Client: What is the target, and where does the binder sit?

Consultant: It is acetylglutamate kinase from Bacillota, possibly just one domain of it. The binder, a nanobody, sits on a mostly helical surface with some adjoining loops. All structures and binding changes here are computational predictions, not observations.

Client: The target sequence is: MLWEQHSAWTRMAITSIVFNLPDEKYTVNRLLRNPLDFGEALKPFYGDTIATNFAELLTKHLTLAADLVKAVIAGDNKKAEELEKNWYKNAEEIATLLGTINPFWSEEEWKRMLFEHLDFVKTEALDMINKDYEASIETYDKLEIQALEMADVMSNGIIKQFPCKFYC

The starting nanobody, numbered sequentially rather than by an antibody scheme, is: DVQLVESGGGLVQPGGSLRLSCAASGDVSNIIIMGWYRQAPGKQRELVATITIKRVITYADSVKGRFTISRDNAKNTVYLQMNSLRPEDTAVYYCNAYALLSPRENEEYWGQGTLVTVSS

This is the structural model for those sequences.
């Protein structure tokens, strides 16, 4: 559920930003709850330090995404390029953390999945900016399926690392 | 077992700087994350900064731009450089480490803390 909510609220926040909607502050704030919800889900398995670490990295991830969309709309190409570079670097840091804390998670597989996720998010946002709304929605459908793949990988790795919490 | 020993706390004026150190000893080869927490009187303990063995770093928003965490892997020591200190930074600072002892076994370790007082 958390990865599904992540994808849905990301699109809602992008929509609010792209169309300068009056609810932008509130949709962005709701999206920024998602990293905290992930932290709470991880805490029973990994404790407060790792849960907070992940939540902070994911919060940065979402903030970079929002700022990137705003920079693209403003036509600030240099700022957009810097933000996109930092966005992918942050995703690499998330993959590095996940691969470090769970030997049943591959850092390289997380990097691949996260970069694919970012490519989908960027594409849906650009399609929306260019008023290609049908293409934007088609990209979201693919992004949602990809988010469920990440949810399966995360769940399976937690079950493998902590089997007694599930089968004892 | 792992032991964490903090040093570098003390009294400093607002705007001043301190550098905290945390040395890890014992079975340190399995430590994958080290960091700093702090607890002010009457408040909940909060995470300040973390650094992983692959140098993925996080900071609490309240210290970003002022504090810098670093790690000397050869010495199993983590440092917290605290600049532009404010009275609100007054707290006991605790070193923390997370170890992955085996694929399915983890442990978390805590230091005894070092007091930082920021006062005019």
């Amino acid at each position: 559920m958390l990865w599904e909510q992540h994808s849905a609220w990301t699109r809602m926040a992008i929509t609010s930003i792209v169309f300068n909607l009056p609810d932008e502050k509130y949709t962005v704030n709701r999206l920024l709850r998602n990293p905290l919800d992930f932290g709470e889900a991880l805490k029973p398995f990994y404790g407060d330090t790792i849960a907070t670490n992940f939540a902070e990295l994911l919060t940065k991830h979402l903030t970079l995404a929002a700022d990137l969309v705003k920079a693209v709309i403003a036509g600030d190409n240099k700022k957009a390029e810097e933000l996109e570079k930092n966005w992918y670097k942050n995703a690499e840091e998330i993959a590095t953390l996940l691969g470090t804390i769970n030997p049943f998670w591959s850092e390289e597989e997380w990097k691949r999945m996260l970069f694919e996720h970012l490519d989908f998010v960027k594409t849906e946002a650009l399609d929306m900016i260019n008023k290609d709304y049908e293409a934007s929605i088609e990209t979201y459908d693919k992004l949602e399926i990809q988010a469920l793949e990440m949810a399966d990988v995360m769940s399976n790795g937690i079950i493998k690392q902590f089997p007694c919490k599930f089968y004892c | 077992d792992v032991q964490l020993v903090e040093s570098g706390g003390g009294l400093v004026q607002p705007g001043g700087s301190l550098r905290l150190s945390c040395a890890a000893s014992g079975d340190v080869s399995n430590i994958i994350i080290m960091g700093w927490y702090r607890q002010a009187p009457g408040k909940q303990r909060e995470l300040v900064a973390t650094i992983t063995i692959k140098r993925v770093i996080t900071y609490a928003d309240s210290v970003k731009g002022r504090f810098t965490i670093s790690r000397d892997n050869a010495k199993n020591t983590v440092y917290l450089q605290m600049n532009s200190l404010r009275p609100e930074d007054t707290a006991v600072y605790y070193c923390n480490a997370y170890a992955l002892l085996s694929p399915r076994e983890n442990e978390e370790y805590w230091g005894q803390g070092t007091l930082v007082t920021v006062s005019s």

In the first trial, is the binder with Arg104 to Tyr better, worse or the same?

Consultant: About the same, by prediction. In CDR3, the arginine packs against the target's Phe104, Gln161 and Pro163 and hydrogen bonds to its Lys160 backbone. Tyrosine keeps only Phe104 and Gln161, but its ring may pack well enough to compensate. The starting design remains the current lead.

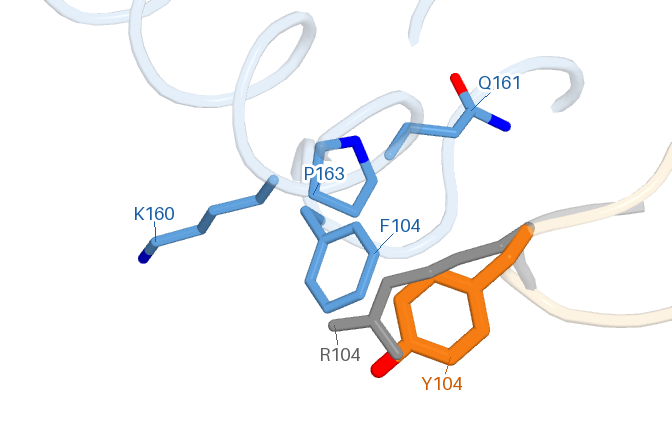
Arg104 to Tyr beside target Phe104, Lys160, Gln161 and Pro163, with the old side chain gray, the new one orange and target residues blue. Dashes in these pictures mark polar contacts in a single prediction; the text counts only contacts that most of the models share.

Client: Does Thr58 to Ile damage the interface?

Consultant: No, it is predicted to benefit binding. This CDR2 threonine lies against the target's Asn53, Glu56 and Leu57. Isoleucine keeps those contacts and also reaches target Thr52. It preserves threonine's branching near the backbone while adding nonpolar surface, which probably fits this helix face more snugly. This variant becomes the current lead.

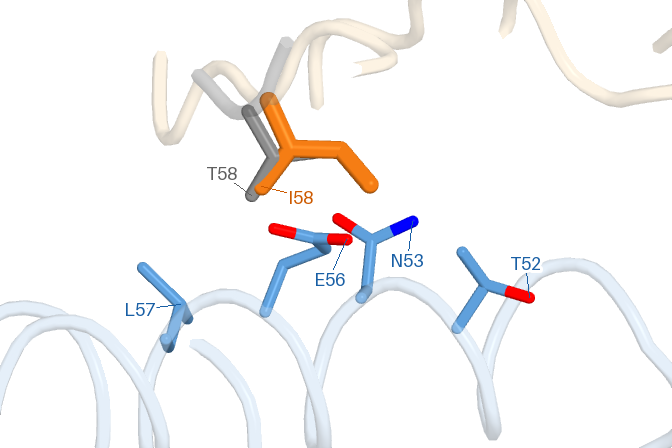
Thr58 to Ile with target Thr52, Asn53, Glu56 and Leu57.

Client: Would swapping the current lead for a variant with Thr50 to Asn and Ile58 to Ser improve our hit?

Consultant: No, that is a large predicted setback, with no reliable bound arrangement. In the current lead, the binder's Thr50, in CDR2, hydrogen bonds to target Asn53, and its Ile58 covers the same helix. Serine may give up too much packing, or asparagine may misplace the hydrogen bond, but the effects can't be separated.

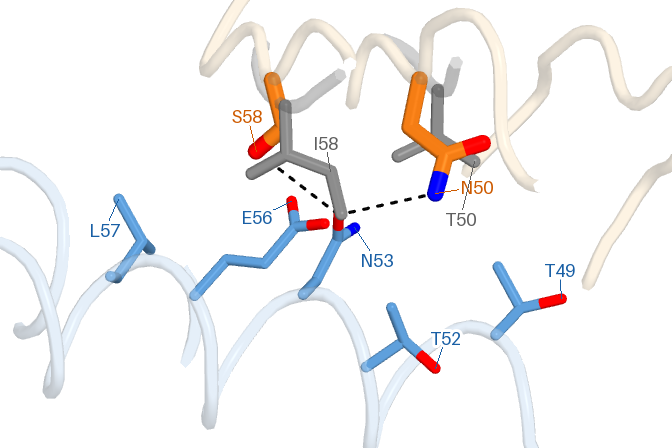
Ile58 to Ser and Thr50 to Asn with target Thr49, Thr52, Asn53, Glu56 and Leu57.

Client: With Ile33 to Ala and Tyr98 to Phe, does the binder gain or lose affinity?

Consultant: It loses predicted affinity. Both binder residues, in CDR1 and CDR3 respectively, rest on target Ile50. Alanine makes no lasting contact, while phenylalanine keeps Ile50 and adds target Tyr46. Other contacts shift, and the binder's Ile58 leaves target Thr52. Lost hydrophobic packing at position 33 is a plausible cause, though neither mutation is isolated.

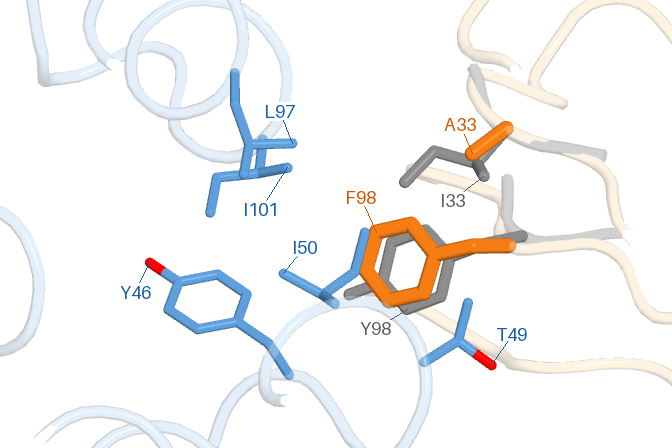
Tyr98 to Phe and Ile33 to Ala with target Tyr46, Thr49, Ile50, Leu97 and Ile101.

Client: Suppose Ile58 to Thr and Tyr98 to Leu were present. Would this be a poorer binder?

Consultant: Yes, a far poorer one by prediction, and its placement becomes uncertain. Threonine undoes the earlier gain, while leucine replaces the ring lying on target Ile50. Since the starting design docks with Thr58, suspicion falls on leucine, whose forked shape may fit badly there.

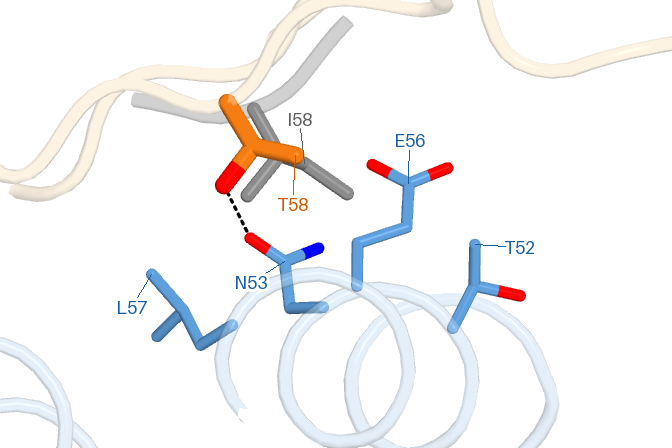
Ile58 to Thr with target Thr52, Asn53, Glu56 and Leu57.

Client: Is the variant with Ile32 to Trp and Glu108 to Asp better, worse or the same as the current lead?

Consultant: Much worse in the prediction, which yields no dependable complex. The binder's Ile32, in CDR1, packs against target Thr100 and Ile101, and its Glu108, in CDR3, hydrogen bonds to target Thr49. Tryptophan could be too bulky and aspartate too short, but either or both may be responsible.

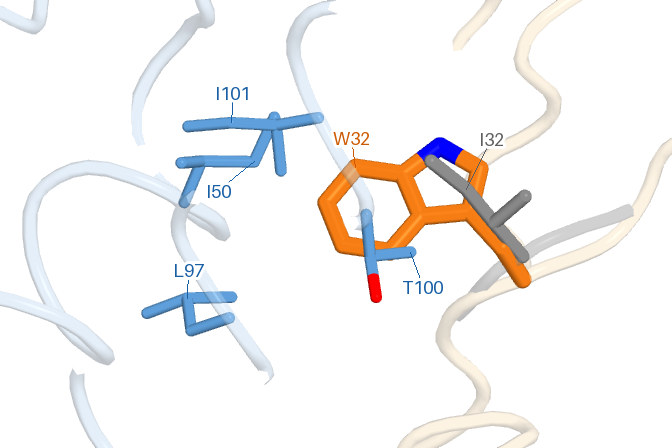
Ile32 to Trp with target Ile50, Leu97, Thr100 and Ile101.

Client: Do Tyr98 to Phe and Asn106 to Arg damage the interface?

Consultant: Yes, binding is expected to suffer badly. Phenylalanine still touches target Ile50. The binder's Asn106, in CDR3, only grazes target Phe45 and Phe162, whereas arginine hydrogen bonds to the Phe45 backbone and packs against Tyr46 and Phe162. However, it puts positive charge near target Lys165, and the binder's Arg104 loses target Phe104 and Gln161. Repulsion and a displaced loop may outweigh the new contacts, though the phenylalanine could contribute too.

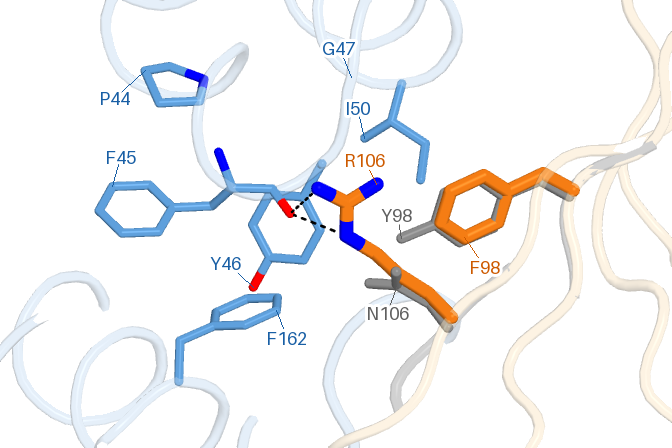
Asn106 to Arg and Tyr98 to Phe with target Pro44, Phe45, Tyr46, Gly47, Ile50 and Phe162.

Client: Would switching to the Arg104 to Ser variant improve our hit?

Consultant: No, the predictions show a major setback. Serine merely brushes target Gln161 and Phe162, giving up arginine's packing and its hydrogen bond to the Lys160 backbone. Nearby, the binder's Leu100 loses target Pro103, and the binder's Pro103 loses target Phe104. Since tyrosine is tolerated, this position probably needs reach and packing surface more than charge.

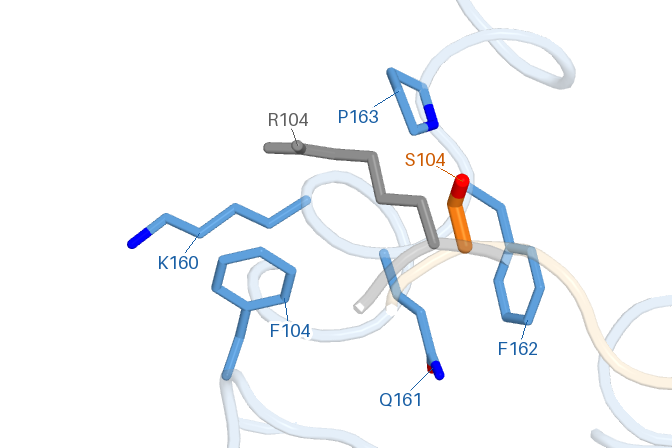
Arg104 to Ser with target Phe104, Lys160, Gln161, Phe162 and Pro163.

Client: With Thr50 to Lys and Thr52 to Arg, does affinity rise or fall?

Consultant: Predicted affinity falls sharply, and no credible docking emerges. In the current lead, the binder's Thr50 hydrogen bonds to target Asn53, and its Thr52, also in CDR2, just skims target Leu97. Long, charged side chains probably find too little room against these uncharged residues, although neither mutation can be blamed individually.

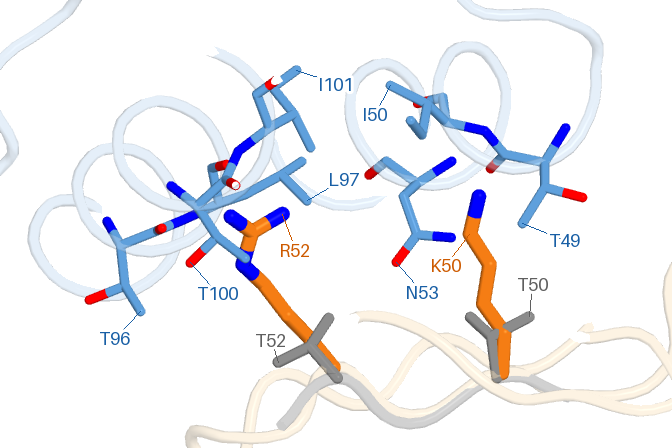
Thr52 to Arg and Thr50 to Lys, laid onto the earlier design's pose, with target Thr49, Ile50, Asn53, Thr96, Leu97, Thr100 and Ile101.

Client: Suppose we had Ile58 to Arg and Pro103 to Met. Would the binder be poorer?

Consultant: Yes, much poorer as modelled, with no trustworthy position on the target. Arginine might seem to suit target Glu56, but it replaces isoleucine's compact packing. The binder's Pro103, in CDR3, lies against target Phe104 and makes a backbone hydrogen bond to Gln161, and methionine may loosen that loop. Either change could explain the loss.

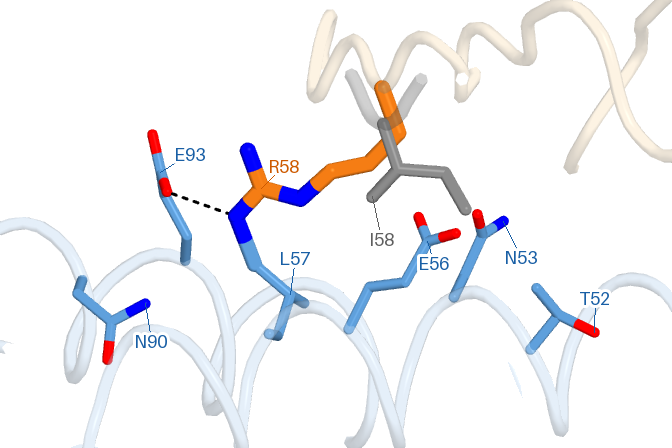
Ile58 to Arg with target Thr52, Asn53, Glu56, Leu57, Asn90 and Glu93.

Client: Is the variant with Thr50 to Ser and Asn106 to Ile better, worse or the same?

Consultant: Better, according to the prediction. Serine keeps the hydrogen bond to target Asn53, and isoleucine packs against target Tyr46 where asparagine made only glancing contacts. The binder's Tyr98 adds target Gly47 and Thr49, its Ile33 moves from Ile50 to Thr49, and its Glu108 loses the bond to Thr49. Nonpolar packing against the aromatic ring plausibly helps, but the credit belongs to the pair. Both join Ile58 in the current lead.

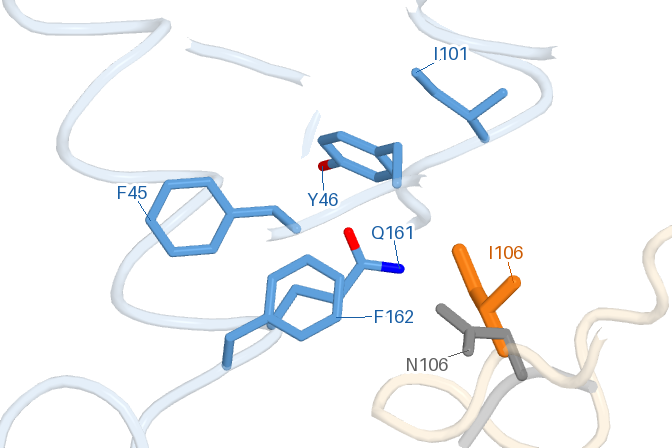
Asn106 to Ile with target Phe45, Tyr46, Ile101, Gln161 and Phe162.

Client: Do Thr52 to Val and Ile58 to Leu harm the interface?

Consultant: Yes, predicted binding suffers greatly. Valine packs against target Leu97 and Thr100, but leucine keeps only target Asn53 and Leu57, losing Thr52 and Glu56. The binder's framework Tyr37 loses its hydrogen bonds to target Asp48 and the Thr49 backbone, bonding to Asn53 instead. This suggests that one or both mutations shift the whole binder.

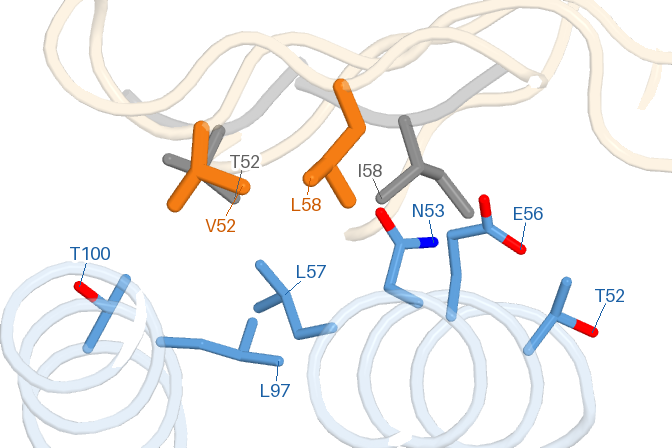
Ile58 to Leu and Thr52 to Val with target Thr52, Asn53, Glu56, Leu57, Leu97 and Thr100.

Client: Would replacing the current lead with the Tyr98 to Asn variant improve our hit?

Consultant: No, it's a lateral change in the predictions. Tyrosine packs against target Gly47, Thr49 and Ile50, while asparagine only lightly touches Tyr46, Thr49 and Ile50. The contacts don't explain why this costs so little, but the ring appears dispensable in this design. The current lead keeps Tyr98.

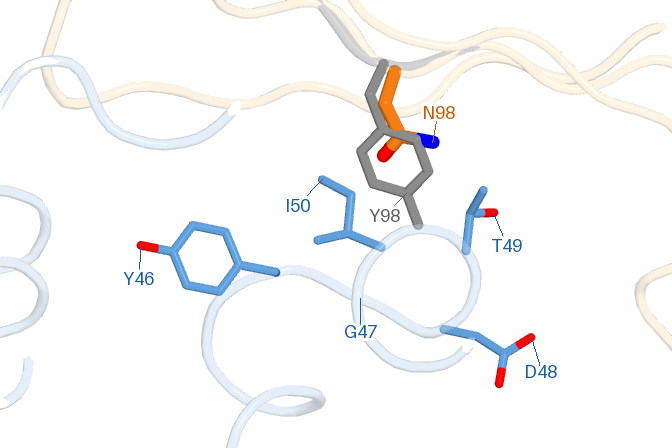
Tyr98 to Asn with target Tyr46, Gly47, Asp48, Thr49 and Ile50.

Client: Does the binder gain or lose affinity with Thr52 to Leu?

Consultant: It loses a great deal of predicted affinity. Leucine packs against target Leu97, which threonine scarcely reaches. Yet the binder's Ile32 leaves target Ile101, and its Tyr37 again loses the bonds to Asp48 and the Thr49 backbone. The binder's Lys64 also approaches the like-charged target Lys60. The larger, nonpolar side chain probably pushes the binder out of register.

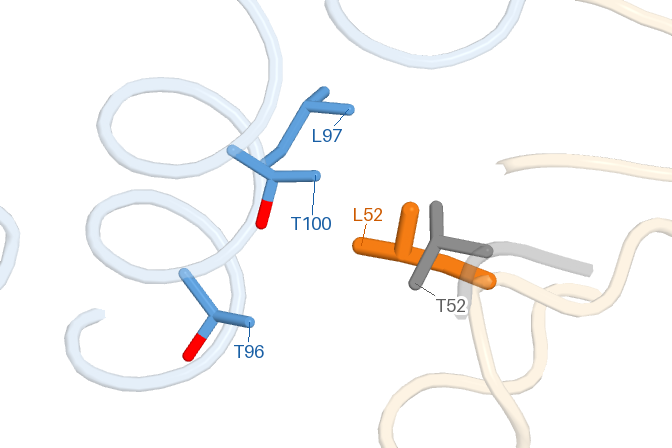
Thr52 to Leu with target Thr96, Leu97 and Thr100.

Client: Suppose Arg104 to Trp were present. Would the binder be poorer?

Consultant: Yes, it is predicted to be poorer. Like arginine, tryptophan packs against target Phe104, Gln161 and Pro163 and hydrogen bonds to the Lys160 backbone. The contacts therefore don't account for the decline, but bulk alone is evidently not enough.

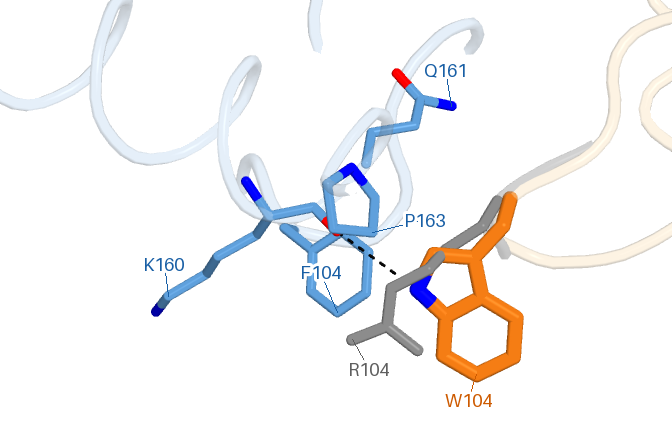
Arg104 to Trp with target Phe104, Lys160, Gln161 and Pro163.

Client: On the current lead, is Arg104 to Tyr better, worse or the same?

Consultant: The same, or nearly so, by prediction. Tyrosine again keeps target Phe104 and Gln161 while giving up Pro163 and the Lys160 hydrogen bond, and the binder's Leu100 slips off target Pro103. Ring packing may offset these losses. Arg104 stays.

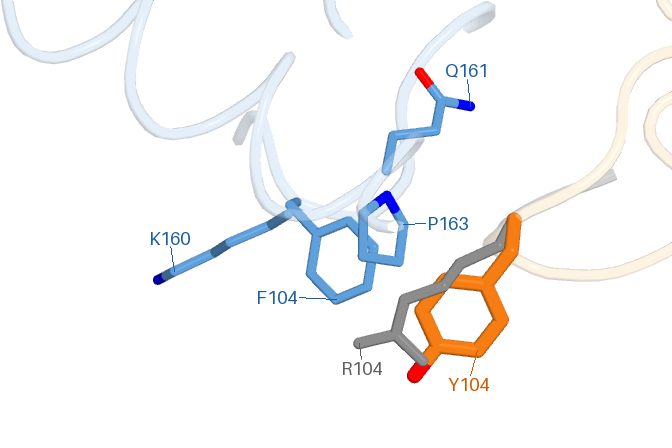
Arg104 to Tyr with target Phe104, Lys160, Gln161 and Pro163.

Client: Which design is best overall?

Consultant: The one carrying Thr50 to Ser, Thr58 to Ile and Asn106 to Ile. It is predicted to bind far better than the starting design, with a confidently modelled interface.

Its sequence is: DVQLVESGGGLVQPGGSLRLSCAASGDVSNIIIMGWYRQAPGKQRELVASITIKRVIIYADSVKGRFTISRDNAKNTVYLQMNSLRPEDTAVYYCNAYALLSPREIEEYWGQGTLVTVSS

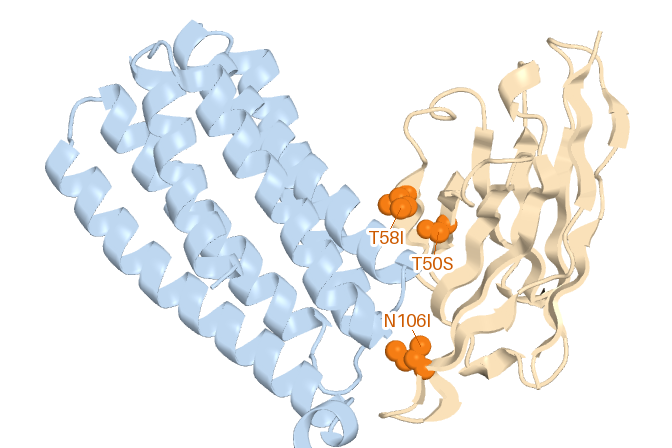
The final complex, with the target pale blue, the binder pale orange and side chains that differ from the start as orange spheres.

Client: So what does this target want from a binder?

Consultant: The predictions favor isoleucine at binder position 58, against the target helix bearing Asn53 and Leu57. They also favor a small hydroxyl side chain at 50, bonding to target Asn53, together with isoleucine at 106, against target Tyr46. Position 104 does best with arginine or tyrosine beside target Phe104 and Gln161, and position 52 with its original threonine. Position 98 accepts tyrosine or asparagine.

The modelled interface also rests on the binder's Tyr37 and Asn96 bonding to target Thr49, its Lys54 forming a salt bridge with target Glu107, and packing by its Ile32, Ile33, Val56 and Pro103, although none of these is varied alone.

The predictions argue against leucine at binder position 52 and serine or tryptophan at 104. Less certainly, since those mutations come in pairs, they disfavor long, positively charged side chains at 50, 52, 58 and 106. Above all, they discourage gaining a local contact at the cost of the binder's wider fit.